A nanobody on a bacterial enoyl-CoA hydratase: learning from single and combined substitutions

The surface covered by this binder is a patchwork. Loops supply small residues, exposed backbone and some acidic side chains, helices add greasy and acidic side chains, and strands add an aromatic ring and a positive charge. The patch belongs to a short-chain-enoyl-CoA hydratase from Syntrophomonadaceae, one of a family of enzymes that add water across a double bond in fatty acid breakdown. The structures and outcomes described here are all computed, and no experiment has yet tested them.

Target sequence, which may be one domain of the protein: MEYTVVTLDKEGAVGVLTLNNPATLNALNSTLVAEIGRALEVIAADNQIRGLIVTGGEKVFAAGGDIKAMMECTPLAAKKYVASIHTVFNRLAEISIPTIAAICGYALGGGLELAACCDFRFAGEGARFGFPEVTLGIFPAAGGSQRIPRLIGVGKAKELMFSGDIIDAKTALGLGLVNRVVPDSEVITKAKEFAQKLSTRAPLALRYLKASIHAGLNTDLNTGLEQELEKVAILFSTRDQKEGMRAFMEKRKPNFIGE

The binder is a nanobody, a single antibody domain that reaches its target mainly through three loops, CDR1, CDR2 and CDR3. Its residues are numbered sequentially along the chain, not by an antibody scheme.

Starting binder sequence: QVQLQESGGGLVQAGGSLRLSCAASGSIYVILSMGWYRQAPGKQRELVAHSLNPRGIKYADSVKGRFTISRDNAKNTVYLQMNSLKPEDTAVYYCNAEALLLRNTIKDYWGQGTQVTVSS

Predicted structure:
């Protein structure tokens, strides 16, 4: 498939999806959203990829939605546009491998909503974050009003989203919005190192753990614990569970094959 | 286009006070940061005060305790309250803003500068 505003690279077991429309600061226009979606389908179909990095490169992650396109939207057109973003963002959030947003420069509005779909966010010391949508008379509707409160708590999420304030990486770390802050030049490297580390874990164990966490958070505790039992039980039928425990008893490194 | 308009400079006696203001206008989506720089004759432009948000404020060591930066986001305006002025504060003071524009670009903007002269 041909891409015009993203690149998709494979480095060992790690996929790297790079947003590459610098003229718009990686605005979430229909082209970029569609190409992210197509790249995610390719990644999901590749059994050799065990971790995914999403980045905008060393200068910017993504600076929001396509303001110009939104200015002219009717309510139905706006709903259709945002629904198309929801489809792609949900695909990223639910992908069966670990995902890391490697954030340099700016992650603003829809860009920060995209980053929130990843399992982890690594940020450069110079990175800046915010949801300025209220200053335009709208709000974070590409999942921000839902994912951000679940990530950093309701009070801090409201403060960030109601004010439209821009925050620095140190503040984002303190909120739990990002997992790590590193020097700007090291962000992508550190994300790759972490993804590589995760790629040495049993892929099915990570897949079921991620699914268990996500499903559990959408239901009551008792129902969540019940589905947890079923998912862990399935792992005891896998070759990797046998290999992992055998390798431990033999004091050697396990060789996980994803089966 | 985006323009920055400074005001409030002038001549003041040592120990006196001035308040500078700077308003940003144009096709701006969000002001990411605003700040004040100064340049004395024969010297390089230096940071005086910078505001990312109310908690993200930085001052040059030479002005700490004497100068206060504040912002009015509704008016896209930044202020610099300068107290206990000294002759070495004499300089052209420039407003700086980093802005995300409605066309999805981020740019730095500079004002024309306003002269502050502190007489001994």
């Amino acid at each position: 498939m041909e891409y015009t505003v993203v690149t998709l690279d494979k480095e060992g077991a790690v996929g790297v999806l790079t947003l590459n429309n610098p003229a718009t600061l990686n605005a979430l226009n229909s082209t970029l959203v569609a190409e992210i979606g197509r790249a995610l389908e390719v990644i999901a179909a590749d059994n050799q990829i065990r971790g995914l990095i999403v980045t905008g490169g060393e200068k910017v992650f993504a600076a929001g939605g396509d303001i110009k396109a939104m200015m002219e939207c009717t309510p139905l057109a706006a709903k259709k546009y945002v629904a198309s973003i929801h489809t792609v963002f949900n695909r990223l959030a639910e992908i069966s491998i670990p995902t890391i947003a490697a954030i340099c420069g700016y992650a603003l509005g829809g860009g920060l909503e995209l980053a929130a779909c990843c399992d982890f966010r690594f940020a450069g010391e110079g990175a800046r974050f915010g949801f300025p949508e209220v200053t335009l008379g709208i709000f974070p509707a590409a999942g921000g009003s839902q994912r951000i409160p679940r990530l950093i708590g309701v009070g801090k999420a409201k403060e960030l989203m109601f004010s439209g304030d821009i925050i620095d990486a140190k503040t984002a770390l303190g909120l739990g919005l990002v997992n790590r802050v590193v020097p700007d030049s090291e962000v992508i490297t550190k994300a790759k190192e972490f993804a590589q580390k995760l790629s040495t874990r049993a892929p099915l164990a990570l897949r079921y753990l991620k699914a268990s966490i996500h499903a559990g958070l959408n239901t009551d505790l008792n129902t969540g614990l019940e589905q947890e039992l079923e998912k862990v039980a399935i792992l005891f039928s896998t070759r990797d569970q046998k290999e992992g425990m055998r390798a431990f008893m033999e004091k050697r490194k396990p060789n996980f094959i994803g089966e | 286009q985006v323009q920055l308009q400074e005001s409030g400079g002038g001549l003041v006696q040592a120990g006196g006070s001035l308040r500078l203001s700077c308003a940003a206008s144009g096709s701006i989506y969000v002001i990411l940061s605003m700040g004040w720089y100064r340049q004395a004759p024969g010297k390089q432009r230096e940071l005086v005060a910078h505001s990312l948000n109310p908690r993200g404020i930085k001052y040059a060591d030479s002005v700490k305790g004497r100068f206060t930066i504040s912002r009015d986001n509704a008016k896209n305006t930044v202020y610099l309250q300068m107290n206990s002025l000294k002759p070495e504060d004499t300089a052209v003071y420039y407003c700086n803003a980093e802005a995300l524009l409605l066309r999805n670009t981020i740019k730095d903007y500079w004002g024309q500068g306003t002269q502050v002269t502190v007489s001994s």

In the starting model, the binder's CDR1 places Tyr29 against the target's Ile67, Pro132 and Leu136, and Leu32 against Tyr106 and Ile166. In CDR2, Leu52 lies on Arg128 and Asp168, Asn53 hydrogen-bonds to the backbone of Ile166, and Arg55 forms a salt bridge with Glu159. In CDR3, Glu98 engages Tyr106 and Arg128, Asn104 reaches Thr24 and the backbone of Gly65, and Ile106 sits on Leu25 and Tyr106. This design is the first running best.

The first round combines three substitutions, Tyr29Arg in CDR1 with Leu52Trp and Pro54Phe in CDR2. The triple variant is predicted to bind far worse than the starting design, which remains the running best. Tyr29 and Leu52 both have substantial contacts to lose, while Pro54 only grazes the target's Asp165. None of the three new side chains is placed with confidence. Putting a charged Arg where Tyr29 meets greasy residues may be part of the problem, but this round alone cannot divide the blame.

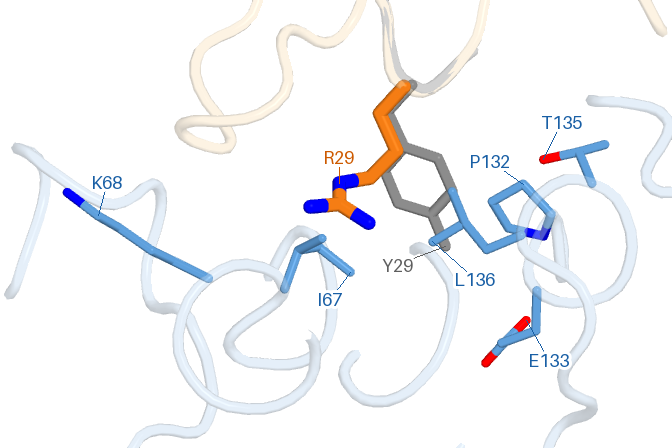
Close-up of Tyr29Arg laid onto the earlier design's pose, with the old side chain in gray, the new one in orange and target residues in blue, including Ile67, Pro132 and Leu136. Each close-up shows one of several predicted models, with close polar atoms joined by dashes; the text goes by what most predictions agree on, which may be fewer bonds.

The second round makes Val30Ser in CDR1 together with Arg103Ser and Thr105Lys in CDR3. This variant is predicted to bind better than the starting design, and all three substitutions carry forward in a new running best. The direct contacts hardly account for it. Ser30 keeps Pro132 but gives up Ile166, position 103 has no lasting contact before or after, and Lys105 touches Ala23 and Leu25 as lightly as Thr105 did. The gains appear at unchanged residues: Leu52 now also reaches Ile167, Asn53 reaches Asp165 and Asn104 reaches Gly64. A small resettling of the loops could explain the improvement, but no single substitution can claim it.

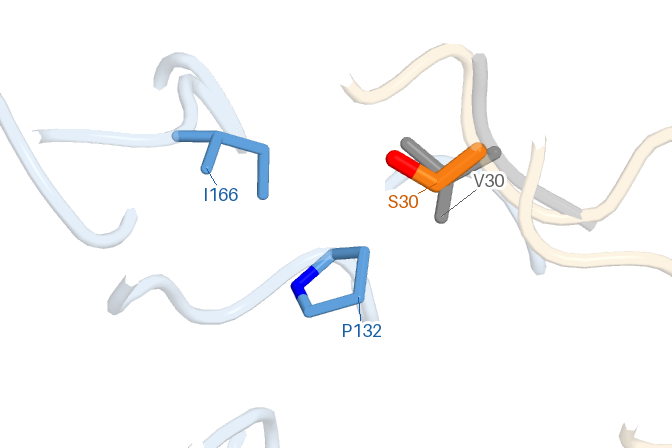
Close-up of Val30Ser beside the target's Pro132 and Ile166.

The third round tests Asn104Leu in CDR3. It is predicted to bind far worse, so the running best keeps Asn104. Asn104 lies against Thr24 and Gly64, and its side chain hydrogen-bonds to the backbone of Gly65. Leu104 makes only light contacts across the same loop residues and Ile67, and Asn53 loses its contact with Asp165. A likely reason is that Leu, being nonpolar, cannot replace the hydrogen bond.

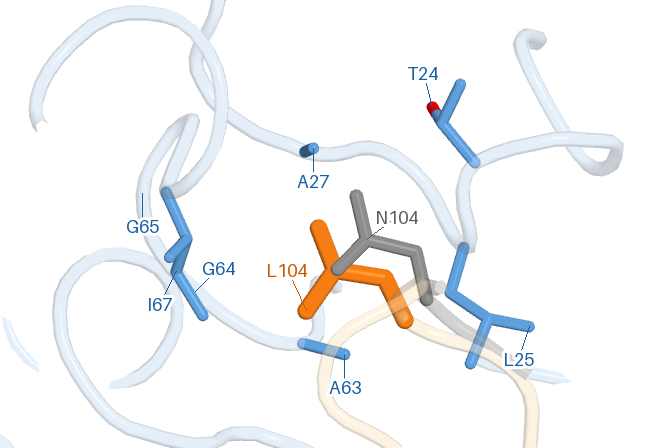
Close-up of Asn104Leu near the target's Thr24, Gly64, Gly65 and Ile67.

In the fourth round, Leu52Phe alters CDR2. The variant is predicted to bind far worse than the running best, which is unchanged. Leu52 nestles among Arg128, Ile166, Ile167 and Asp168, whereas Phe52 merely brushes Arg128. The neighboring Asn53 also loses its hydrogen bond to the backbone of Ile166. Phe is just as greasy as Leu, so the trouble is probably its larger, flat ring.

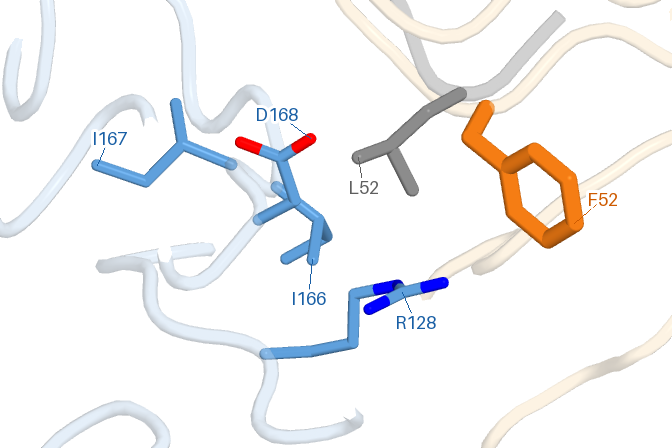
Close-up of Leu52Phe near the target's Arg128, Ile166, Ile167 and Asp168.

The fifth round makes Ile106Phe in CDR3, and it too is predicted to bind far worse; Ile106 stays. In the running best, this binder residue rests on the target's Leu25 and Tyr106. The model finds no trustworthy position for Phe106. Both side chains are hydrophobic, which again suggests that size or shape matters here.

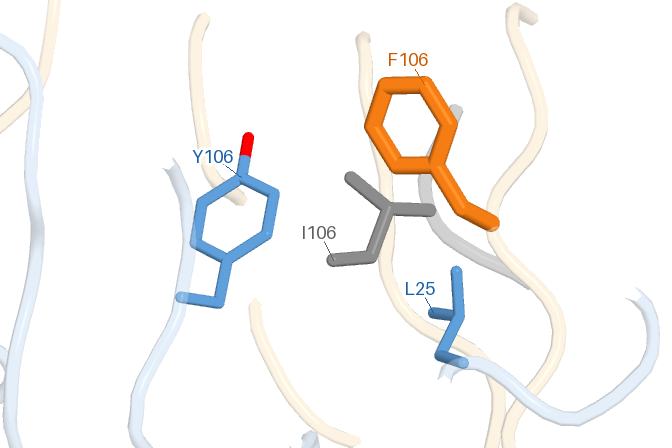
Close-up of Ile106Phe beside the target's Leu25 and Tyr106.

The sixth round returns to position 52 with Leu52Asn. This variant is predicted to bind worse than the running best, and Leu52 is retained. Asn52 gains a hydrogen bond to Arg128 but gives up the packing against Ile166, Ile167 and Asp168, and Asn53 again loses its bond to the backbone of Ile166. One new polar contact apparently does not repay the lost greasy surface.

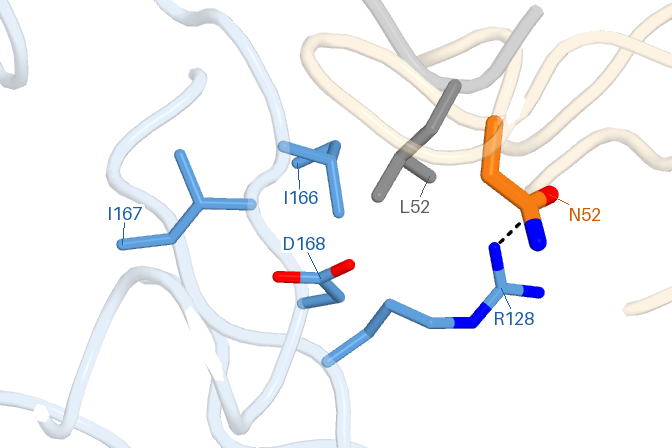
Close-up of Leu52Asn near the target's Arg128, Ile166, Ile167 and Asp168.

The seventh round reverses a charge in CDR2 with Arg55Glu. Its predicted binding is about the same as that of the running best, so the substitution is not adopted. Arg55 pairs with the target's Glu159 but also lies close to Lys156, which carries the same positive charge. Glu55 has no lasting contact. Perhaps losing the attraction and losing the repulsion roughly cancel.

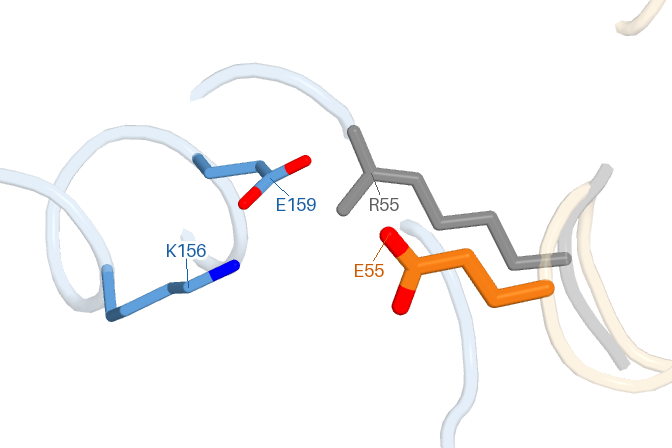
Close-up of Arg55Glu near the target's Lys156 and Glu159.

The eighth round tries Asn104His in CDR3. It is predicted to bind worse, and Asn104 again stays in the running best. His104 preserves the hydrogen bond to the backbone of Gly65 and the contact with Thr24, and it exchanges Gly64 for Ala27 and Ile67. The contact list therefore does not explain the loss, although the bulkier ring may fit less comfortably.

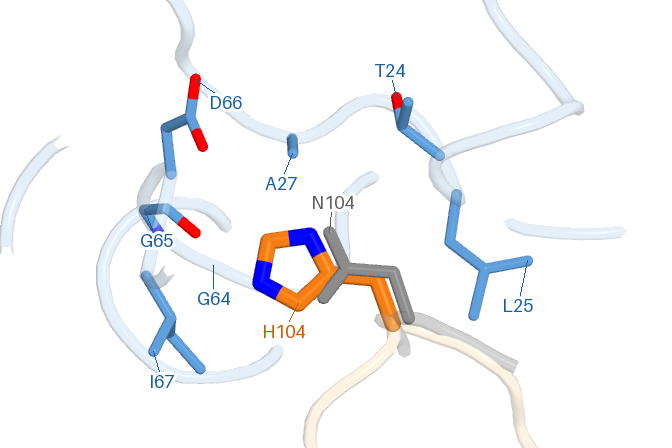
Close-up of Asn104His near the target's Thr24, Ala27, Gly65 and Ile67.

The ninth round makes Leu32Tyr in CDR1. The variant is predicted to bind far worse than the running best, which keeps Leu32. Leu32 sits between the target's Tyr106 and Ile166, and Tyr32 has no reliable placement there. Tyr is both larger and more polar than Leu, and either property could be at fault.

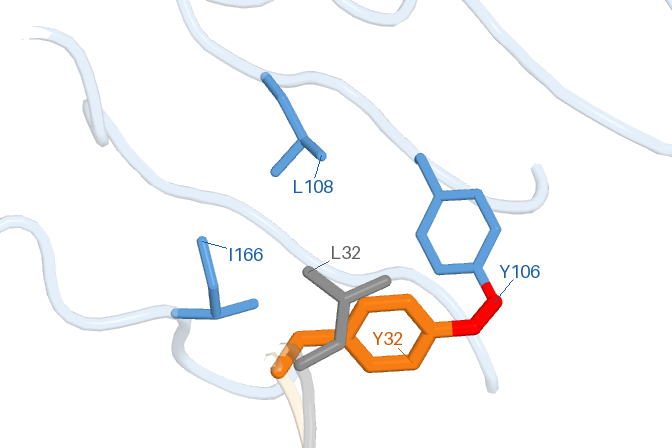
Close-up of Leu32Tyr near the target's Tyr106, Leu108 and Ile166.

The tenth round combines Asn53Tyr in CDR2 with Leu102Val and Asn104Thr in CDR3. Together they are predicted to bind far worse, and none is carried forward. Tyr53 keeps its contact with Asp165 but loses the hydrogen bond to the backbone of Ile166. Val102 retains only a light touch on Ile67, without Leu102's light touch on Leu136. Thr104 loses the bond to Gly65, and unchanged Leu52 comes away from Ile166 and Ile167. The lost polar contacts are a plausible cause, but the shares of the three substitutions cannot be separated.

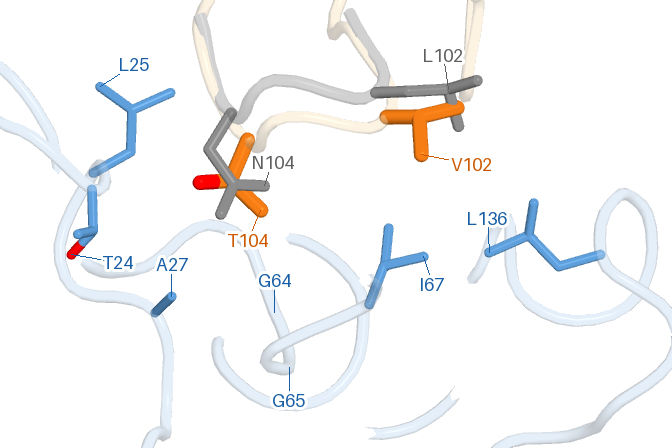
Close-up of Asn104Thr and Leu102Val near the target's Thr24, Gly65, Ile67 and Leu136.

The eleventh round makes Ser103Glu in CDR3. Predicted binding is about the same as before, and the running best keeps Ser103. Neither side chain has a lasting contact with the target. Nearby, Asn104 exchanges its contacts with Thr24, Gly64 and Gly65 for a hydrogen bond to the backbone of Thr24, while Lys105 gains one to the backbone of Ala23. These gains and losses may offset each other.

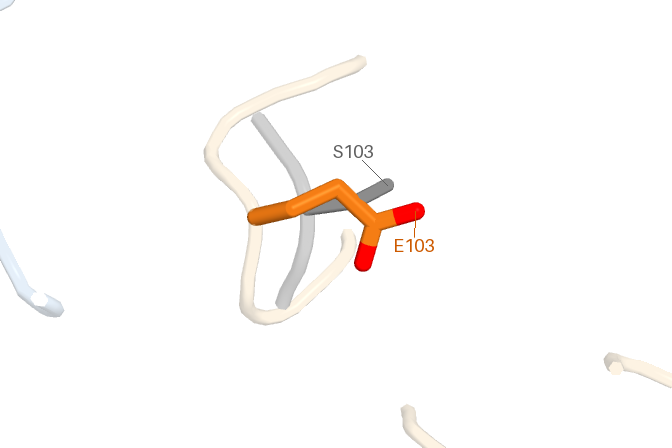
Close-up of Ser103Glu, with no target residue close enough to be drawn.

The twelfth round tests Tyr29Arg in CDR1 by itself. It is predicted to bind far worse than the running best, so Tyr29 remains. Tyr29 packs against Ile67, Pro132 and Leu136, and its backbone hydrogen-bonds to Thr135. Arg29 cannot be placed with confidence. A charged side chain probably suits these greasy neighbors poorly. The substitution is harmful alone, though that does not clear the two that accompanied it in the first round.

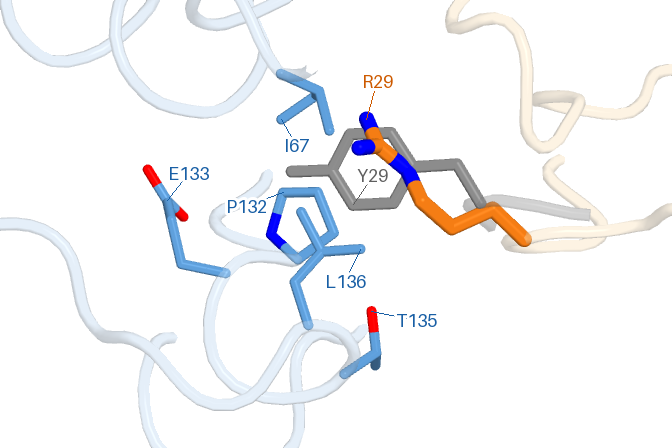
Close-up of Tyr29Arg near the target's Ile67, Pro132, Thr135 and Leu136.

The thirteenth round makes Glu98Phe in CDR3. The variant is predicted to bind far worse, and the running best retains Glu98. Glu98 hydrogen-bonds to the target's Tyr106, while Phe98 has no dependable position. The Phe side chain cannot form that hydrogen bond, which is a likely part of the loss.

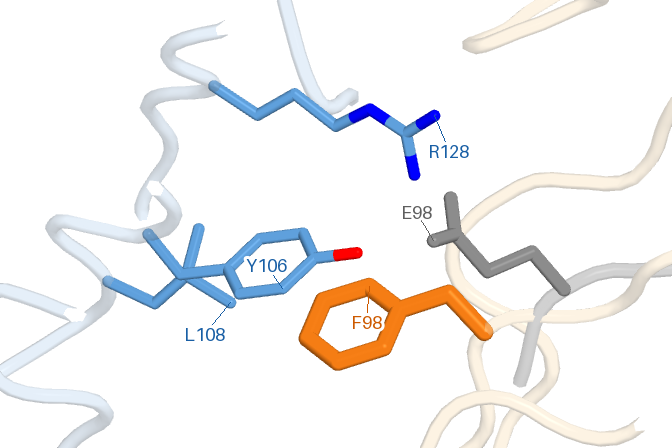
Close-up of Glu98Phe near the target's Tyr106, Leu108 and Arg128.

The fourteenth round makes Gly56Asn in CDR2. It is predicted to bind better than the running best and replaces it. Gly56 has no side chain to offer and no lasting contact, whereas Asn56 hydrogen-bonds to the target's Asp168. Adding a polar group beside an acidic residue is a reasonable explanation for the gain.

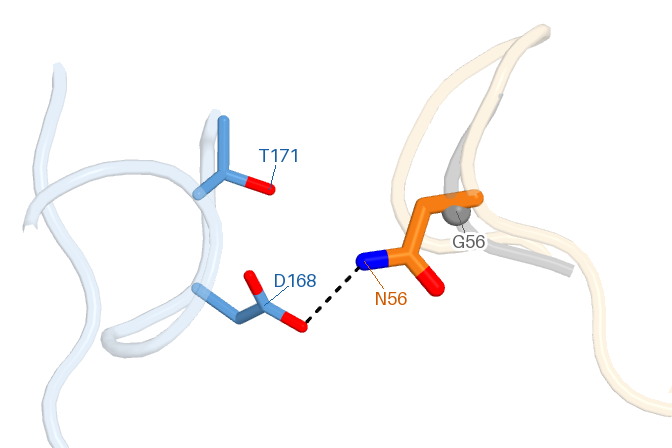
Close-up of Gly56Asn near the target's Asp168 and Thr171.

The overall best is this last variant, which carries Val30Ser, Arg103Ser, Thr105Lys and Gly56Asn. It is predicted to bind far better than the starting design, although confidence in its modelled interface is only moderate.

Final binder sequence: QVQLQESGGGLVQAGGSLRLSCAASGSIYSILSMGWYRQAPGKQRELVAHSLNPRNIKYADSVKGRFTISRDNAKNTVYLQMNSLKPEDTAVYYCNAEALLLSNKIKDYWGQGTQVTVSS

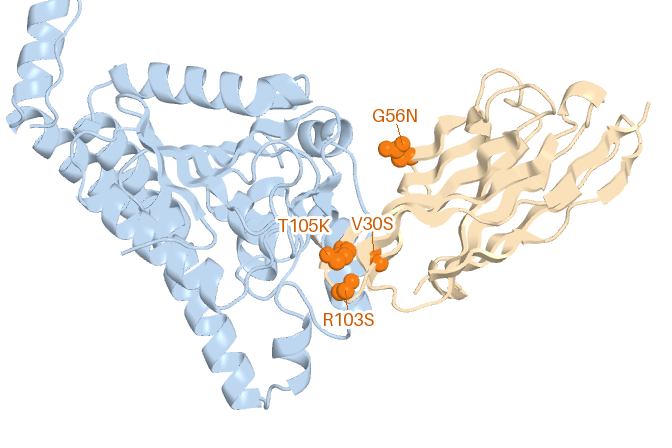
The whole final complex, with the target in pale blue, the binder in pale orange and the side chains that differ from the start shown as orange spheres.

Taken together, the predictions favor a binder that matches each part of this patch in kind. Tyr29 should stay aromatic rather than become charged where it meets Ile67, Pro132 and Leu136. Leu32, Leu52 and Ile106 call for compact, greasy side chains: the aromatic replacements tested alone at each are predicted to be far worse, and polar Asn at 52 is also worse. Glu98 should keep its polar link to Tyr106. Asn104 is preferred over Leu and His, but its bond to Gly65 cannot be the whole reason, since His keeps that bond and the final model lacks it. Asn53 probably helps through the backbone of Ile166, though it was changed only in company. Position 56 rewards a polar side chain that reaches Asp168, while 55 and 103 tolerate the changes tried. The benefit of Ser30, Ser103 and Lys105 belongs to the group until each is tested alone. What to avoid is bulk in the greasy contacts, charge at position 29 and the loss of well-placed polar groups.